Nanobody variants against a LytTR family transcriptional regulator

The target is a LytTR family transcriptional regulator from Absicoccus porci, possibly a single domain of it: MKVVYEQVHEMEEESAYIRAVEKTSTIQSAIDLLKSGDGVIWCRHQNKIIRIPMHQIYYVESVDKHTYVYLMNTWYETKHRLYELENVLDPLFARCSKAMIINLRKVKQVQYEMGGRMRAELFNGEEVIISRSYVKEIKRRLDL

The starting nanobody, numbered sequentially rather than by an antibody scheme: EVQLVESGGGLVQAGGSLRLSCVASGITLSKFHVAWYRQPPGNERDWVATIRLDSTRYADSVKGRFTVSRDNAKNTLYLQMNSLEPEDTATYYCWDRANEIWGQGTLVTVSS

This is the structural model for those sequences.
Amino acid sequence: MKVVYEQVHEMEEESAYIRAVEKTSTIQSAIDLLKSGDGVIWCRHQNKIIRIPMHQIYYVESVDKHTYVYLMNTWYETKHRLYELENVLDPLFARCSKAMIINLRKVKQVQYEMGGRMRAELFNGEEVIISRSYVKEIKRRLDL
Amino acid sequence: EVQLVESGGGLVQAGGSLRLSCVASGITLSKFHVAWYRQPPGNERDWVATIRLDSTRYADSVKGRFTVSRDNAKNTLYLQMNSLEPEDTATYYCWDRANEIWGQGTLVTVSS
């Protein structure tokens, strides 16, 4: 299949157009991947319920029975539990500890640490720890 | 070179107030996740409050009574504790996620 990339201005709507004889499983997987960034998580902010696009999420953390969704500069709370979010978040999200799910798109670099952990630097400069029992799967996903 | 030093703990009567400080040296306190935890006697460490950028979050047990803040010029994190209850008795720790470093703790005892 021929693929063409064209960068558009930030004010233009992004789109993909696929022409094929039939929708193969490979094409369906590509469609699903392209749509994964368009999903939303509903969060609370003050007394409002707001739509948060998944592509803006850096990570999700459970703290004291509350689940927080972290963006570049701010937090929102969601009613979803972490285990529910594992089923809702797109395939580029991965559990990195008992209490955290990370958006692998936001990982800028990783550093191996003593004790079998990894330290991930995110594109906003924030660093998070990938716990030992989660390192193998995240390495596989990052093709390391 | 990197350390966090808590201070401001002590004995206080129920209903009273204390202000805890956490001074960082050898690092600039991260703009991102910096938090207060507490360990009640004979129990595990419990989360109390977090500040990330200027956004704050609190454990349900302290919401409305405790306020976390920071002074970037002094490289210091604060915890203002009001309306203290005996259940708030604990050793309070400062934590910086990016450096994964804990302070040594400051004891708060709230008497009835």
């Amino acid at each position: 299949m021929k693929v063409v990339y064209e960068q558009v201005h930030e004010m233009e709507e992004e789109s993909a157009y696929i022409r094929a004889v039939e929708k193969t499983s490979t094409i369906q997987s590509a469609i699903d991947l392209l749509k994964s960034g368009d999903g939303v998580i509903w969060c609370r902010h003050q007394n409002k319920i707001i739509r948060i696009p998944m592509h803006q999420i850096y990570y999700v953390e459970s703290v004291d029975k509350h689940t927080y969704v972290y963006l570049m500069n701010t937090w929102y709370e969601t009613k979803h539990r972490l285990y529910e979010l594992e089923n809702v978040l797109d395939p580029l999200f991965a559990r990195c500890s008992k209490a955290m799910i990370i958006n692998l798109r936001k990982v800028k670099q990783v550093q191996y640490e003593m004790g079998g952990r990894m330290r991930a630097e995110l594109f906003n400069g924030e660093e998070v720890i990938i716990s030992r029992s989660y390192v193998k799967e995240i390495k596989r996903r990052l093709d390391l | 070179e990197v350390q966090l030093v808590e201070s401001g703990g002590g004995l206080v009567q129920a209903g009273g107030s204390l202000r805890l400080s956490c001074v960082a040296s050898g690092i600039t306190l991260s703009k991102f996740h910096v938090a207060w935890y507490r360990q009640p006697p004979g129990n595990e460490r419990d989360w109390v409050a977090t500040i990330r950028l200027d956004s704050t979050r609190y454990a349900d047990s302290v919401k409305g009574r405790f306020t976390v803040s920071r002074d970037n010029a002094k490289n210091t994190l604060y915890l203002q504790m009001n309306s203290l209850e005996p259940e708030d008795t604990a050793t309070y720790y400062c934590w910086d996620r990016a450096n994964e470093i804990w302070g040594q703790g400051t004891l708060v005892t709230v008497s009835s």

All structures and binding outcomes here are computed predictions, and none has been checked by experiment.

The first variant is R52S/R97S. The binder's Arg52, in CDR2, rests against the target's Tyr70 and Trp75, forms a salt bridge with Glu126, and hydrogen-bonds to Tyr59 and the backbone of Leu71 and Thr74. Arg97, in CDR3, bonds to the same Tyr59 and pairs with the target's Glu61 and Glu126. The variant ranks worse than the starting design, which remains the current lead. It has no reliable pose, plausibly because serines cannot reach these partners and two positive charges leave an acidic surface at once.

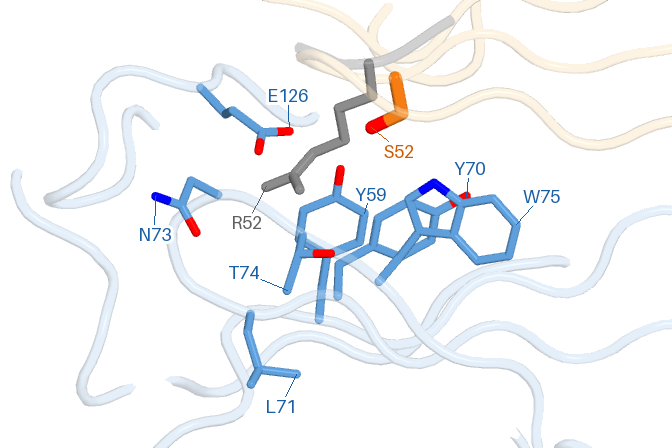
R52S is shown near Tyr59, Tyr70, Trp75 and Glu126, with the old side chain gray, the new one orange and the target's residues blue. Throughout, dashed lines are the polar contacts of just the one model drawn; the description keeps to bonds found in a majority of the models.

L53Y/R57F places two aromatic rings in CDR2, where Leu53 grazes the target's Met72 and Asn73 and Arg57 lies against its Tyr68 and Trp75. This pair is predicted to bind worse. The binder cannot be placed with confidence, so contacts offer no explanation, though either rigid ring may be hard to fit.

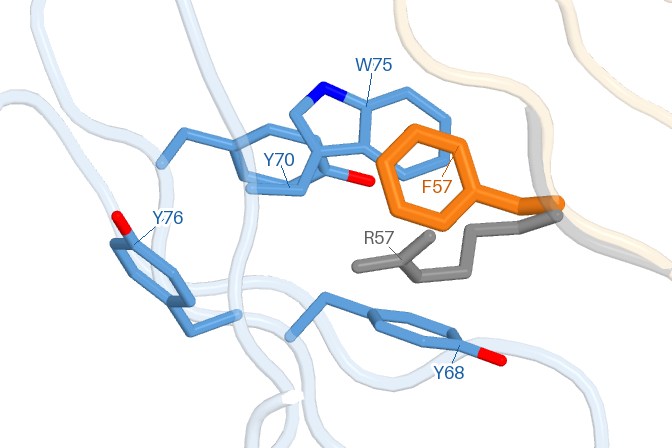
R57F is laid onto the earlier design's pose beside the target's Tyr68, Tyr70 and Trp75.

F32V/L53F shrinks Phe32 in CDR1, which touches the target's Asn124 and Glu126, and enlarges the lightly engaged Leu53. The combination is predicted to be tolerated, ranking about level, and the current lead is kept. Val32 makes no lasting contact, while Phe53 takes over Asn124 and Glu126. One loop appears to make up for what the other gives away.

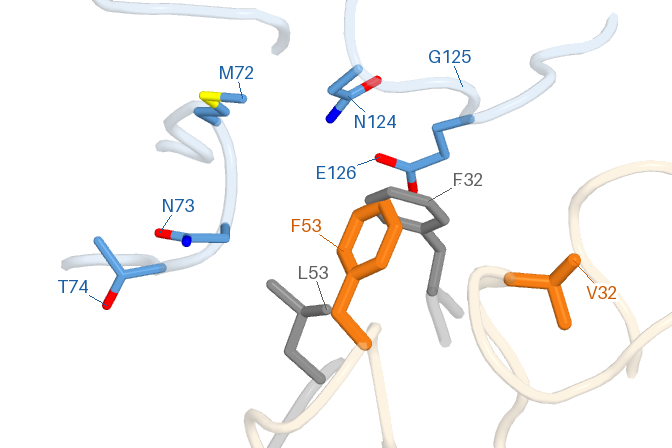
L53F and F32V appear with the target's Met72, Asn73, Asn124 and Glu126.

L53E/A98P changes Leu53, beside the target's Met72 and Asn73, and Ala98 in CDR3, whose backbone hydrogen-bonds to the target's Arg119. The variant comes out behind in the prediction, without a dependable pose. Glutamate may be repelled by the target's nearby Glu126, or proline may restrict the shape of CDR3.

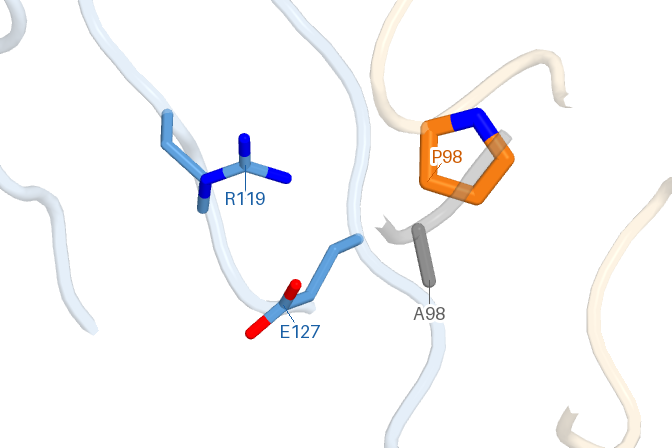
A98P is shown with the target's Arg119 and Glu127.

R57K/R97D keeps a positive charge where Arg57 meets the target's Tyr68 and Trp75, and reverses it where Arg97 pairs with the target's Glu61 and Glu126. It is predicted to bind more weakly. No clear pose emerges, but an aspartate facing two glutamates is a likely liability. The lysine's share cannot be separated out.

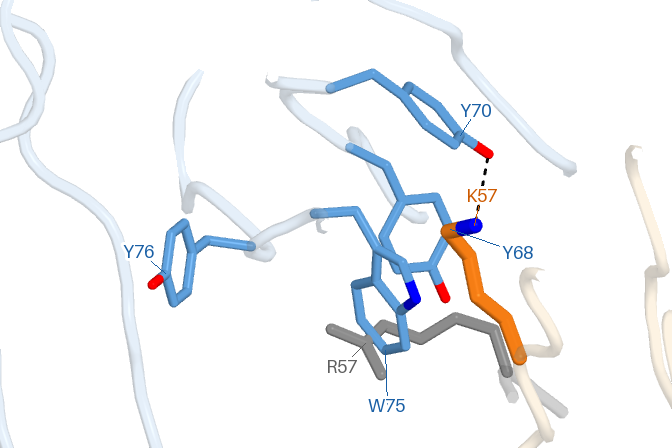
R57K sits beside the target's Tyr68, Tyr70 and Trp75.

F32W/R52T enlarges the ring lying on the target's Asn124 and Glu126 and shortens the arginine that links its Tyr59, Glu126 and loop backbone. The result ranks worse, and its placement is uncertain. Threonine probably cannot span the arginine's partners, although the bulk of tryptophan could also contribute.

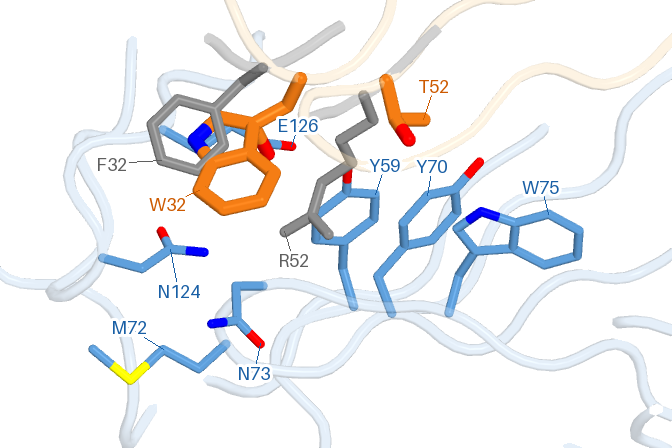
R52T and F32W are drawn with the target's Tyr59, Tyr70, Trp75, Asn124 and Glu126.

A59H/E100Y alters the binder's Ala59, a CDR2 residue with no lasting target contact, and Glu100 in CDR3, which forms a salt bridge with the target's Arg117 and touches Ile129. The ranking is essentially unchanged, so neither mutation is carried forward. His59 stays off the target, and Tyr100 only brushes the target's Glu61, Ser97 and Ala99. The binder shifts, and its Lys31 gains a backbone hydrogen bond and a salt bridge with the target's Glu127. Meanwhile the binder's Trp47, Arg57 and Ala98 let go of the target's Val63, Tyr68 and Arg119, respectively. Gains and losses seem to cancel.

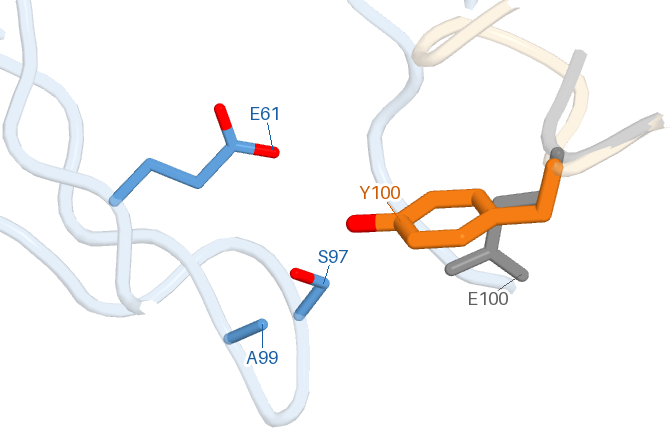
E100Y is shown near the target's Glu61, Ser97 and Ala99, with the old binder laid onto the new pose.

F32H/N99W puts a polar ring in place of Phe32, which contacts the target's Asn124 and Glu126, and a large one in place of Asn99 in CDR3, which just reaches the target's Arg119. The variant is predicted to bind better and becomes the current lead. In a shifted pose, His32 hydrogen-bonds to the target's Glu127, and Trp99 lies across its Glu113, Arg117 and Ile129. The binder's Lys31 pairs backbone to backbone with Glu127, and Ala98 trades the target's Arg119 for Val128. The binder's Trp47 leaves Val63, and its Glu100 loses the salt bridge to Arg117. Closer engagement of the target strand around Glu127 may explain the gain, but neither mutation can be credited alone.

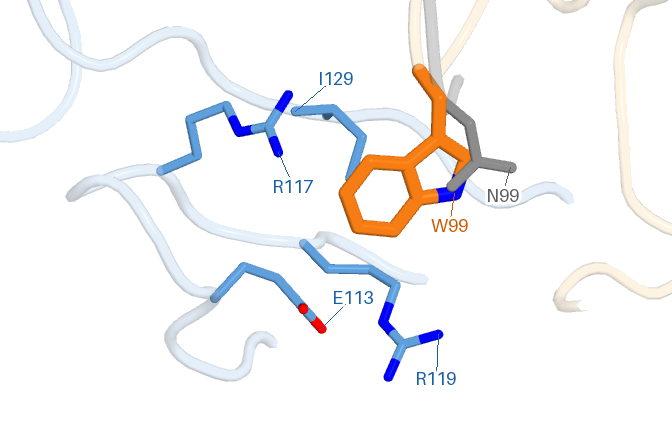
N99W appears among the target's Glu113, Arg117, Arg119 and Ile129, with the old binder laid onto the new pose.

K31N/R52Y changes Lys31 in CDR1, now lying along the target's Glu127, and Arg52, still bonded to the target's Tyr59, Leu71, Thr74 and Glu126. It ranks far worse than the current lead and yields no trustworthy pose. Tyrosine could suit the aromatic neighbours, but it lacks arginine's charge and multiple hydrogen-bond donors, which may be the main cost.

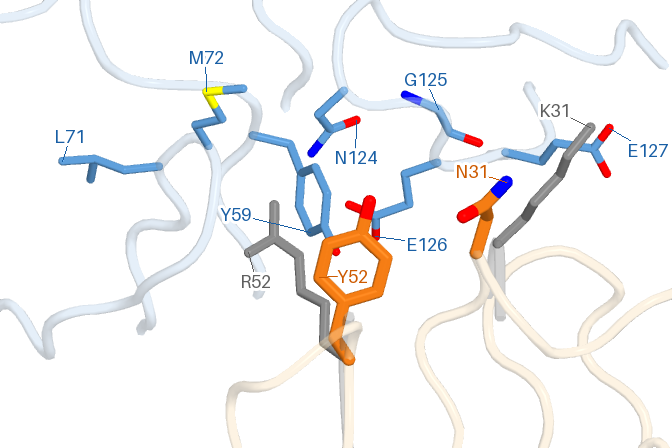
R52Y and K31N are laid onto the earlier design's pose near the target's Tyr59, Leu71, Glu126 and Glu127.

R52L/A98K swaps that same network-forming arginine for a hydrophobic residue and lengthens Ala98, which sits against the target's Val128. The pair is predicted to be severely damaging, and the binding mode is unresolved. Leucine cannot supply the polar bonds, and lysine may be too long for a position so close to the target strand.

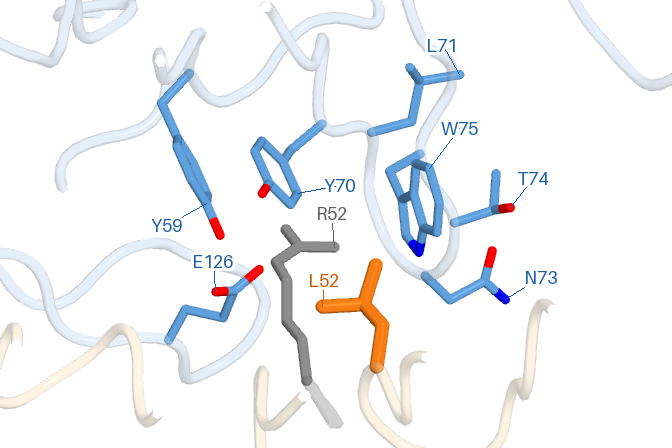
R52L is shown with the target's Tyr59, Tyr70, Trp75 and Glu126.

V34M/W99N changes Val34 in CDR1, which has no regular contact with the target, and returns Trp99, resting on the target's Glu113, Arg117 and Ile129, to asparagine. This variant comes out ahead in the prediction, so the current lead now carries F32H/V34M. Asn99 hydrogen-bonds to Arg117, and the binder's His32 keeps its bond to the target's Glu127 while no longer packing against it. Met34 stays off the target, so any effect it has is presumably indirect, perhaps through loop shape. The tryptophan is evidently dispensable here, and a small polar group may suit the charged surroundings at least as well.

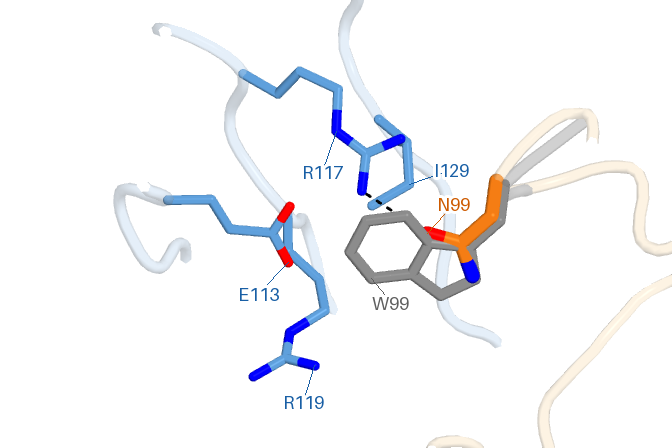
W99N is drawn beside the target's Glu113, Arg117, Arg119 and Ile129.

R57D/A98G reverses the charge of Arg57, which lies on the target's Tyr68 and Trp75 and now hydrogen-bonds to Tyr70. It also trims Ala98, which skims the target strand from Glu127 to Ile129. The variant is predicted to bind much more weakly, with no settled pose. Aspartate may be a poor match for the aromatic patch, or glycine may leave CDR3 too flexible.

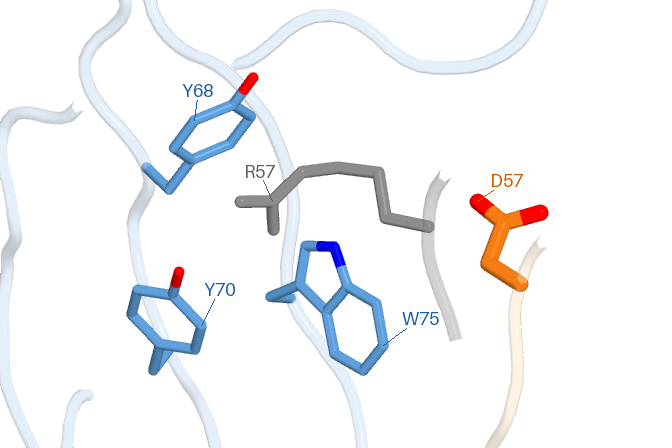
R57D appears next to the target's Tyr68, Tyr70 and Trp75.

R52N/A98D shortens Arg52, bonded to the target's Tyr59, Leu71 and Glu126, and puts an acid where Ala98 lightly meets the target's Glu127, Val128 and Ile129. It falls far behind in the prediction and cannot be positioned reliably. Asparagine can donate hydrogen bonds but probably lacks the reach and charge needed, while aspartate may be repelled by Glu127.

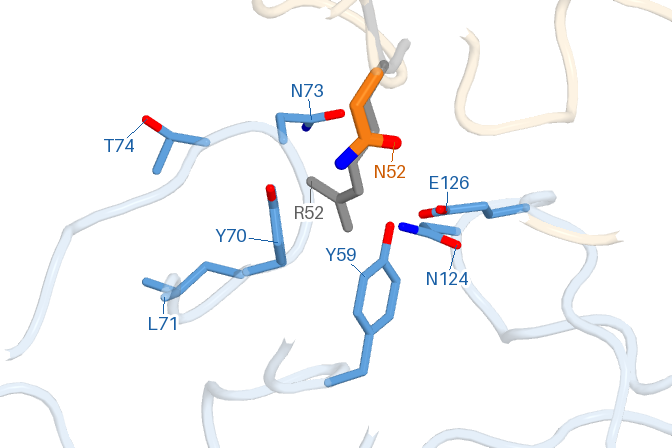
R52N is laid onto the earlier design's pose among the target's Tyr59, Tyr70, Leu71 and Glu126.

K31N/A98M alters two binder residues along one target strand: Lys31, bonded to Glu127, and Ala98, just touching Glu127 through Ile129. The variant ranks much worse, and no convincing complex forms in the model. Asparagine could in principle keep the backbone bond, so the loss may reflect the missing lysine side chain beside Glu127, crowding by methionine, or both.

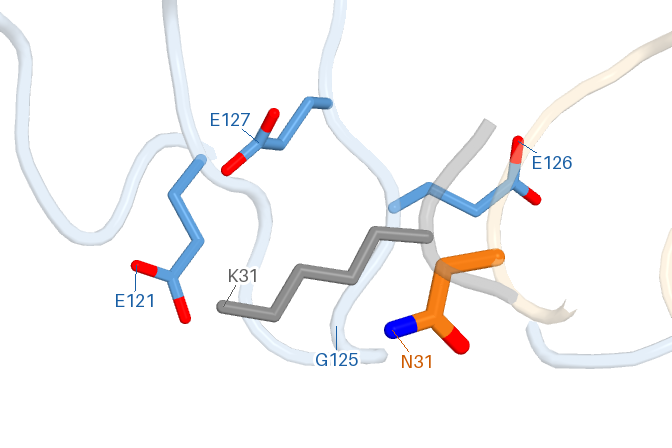
K31N is shown with the target's Glu121, Gly125, Glu126 and Glu127.

R57G/R97G removes two side chains entirely. Arg57 contacts the target's Tyr68, Tyr70 and Trp75, while Arg97 touches its Met100 and forms a salt bridge with Glu61. The variant is predicted to bind far more tightly and becomes the current lead. The glycines hardly reach the target, and the gains appear elsewhere. The binder's His33 now lies against the target's Tyr59 and hydrogen-bonds to Glu61, and framework Tyr37 meets the target's Val63. Arg52 stops packing against Tyr59 but keeps its hydrogen bond to it. Removing bulk at one or both sites probably lets the nanobody settle closer, which could outweigh a lost salt bridge.

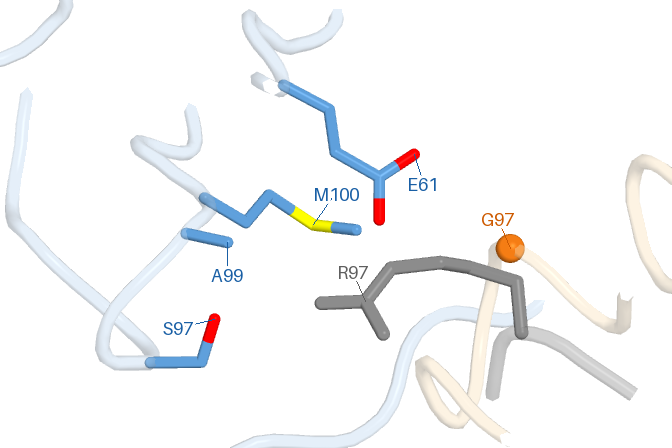
R97G is drawn with the target's Glu61, Ser97, Ala99 and Met100.

R52Y/L53K changes neighbours in CDR2. Arg52 holds its network with the target's Tyr59, Leu71, Thr74 and Glu126, and Leu53 now rests on the target's Asn124 and Glu126. This variant is predicted to bind far worse and has no well-defined pose. A positive charge one position along apparently cannot stand in for the arginine, and losing the leucine's packing may add to the cost.

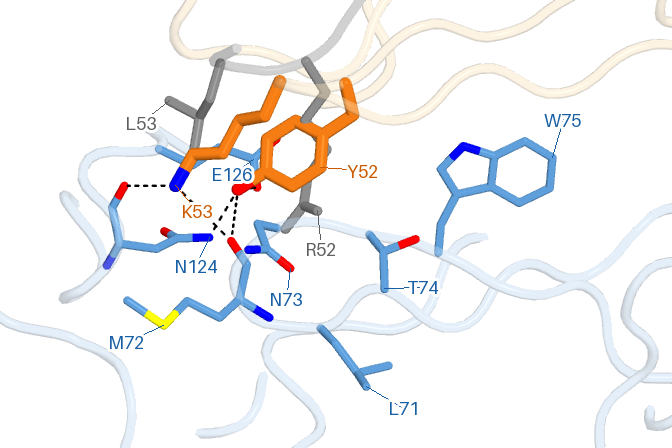
R52Y and L53K appear near the target's Leu71, Thr74, Trp75, Asn124 and Glu126.

The best design overall is F32H/V34M/R57G/R97G, which ranks far better than the start and has a confidently predicted interface: EVQLVESGGGLVQAGGSLRLSCVASGITLSKHHMAWYRQPPGNERDWVATIRLDSTGYADSVKGRFTVSRDNAKNTLYLQMNSLEPEDTATYYCWDGANEIWGQGTLVTVSS

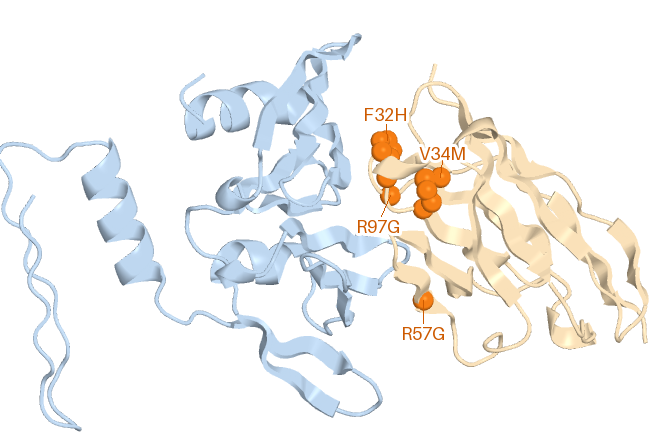
The whole final complex is shown with the target pale blue, the binder pale orange and the side chains that differ from the start as orange spheres.

The predictions favor a binder that keeps arginine at position 52, where one long, positive side chain lies against the target's Tyr70 and Trp75, pairs with Glu126, and bonds to Tyr59 and the loop backbone. Every variant replacing it ranks worse, though each also carries another mutation. Beside it, a hydrophobic residue at 53 covers the target's Asn124 and Glu126.

Along the target strand from Glu127 to Ile129, the predictions favor backbone pairing supported by polar side chains. The binder's Lys31 bonds to Glu127 through both backbone and charge, and His32 adds a hydrogen bond. The small Ala98 pairs with the backbone of the target's Ile129, and Asn99 bonds to the target's Arg117. Glycines at binder positions 57 and 97 are favored as a pair, with His33 engaging the target's Tyr59 and Glu61. The binder's aromatic Tyr37, Trp95 and Trp102 gather on the target's Val63, and its Arg45 pairs with the target's Asp64, although no variant tests these residues or His33. Met34 is retained without a demonstrated role of its own.

With the caution that all mutations come in pairs, the predictions disfavor replacing the binder's Arg52 or Ala98, exchanging Lys31 for asparagine, and introducing acids at 53, 57, 97 or 98 against this glutamate-rich and aromatic face.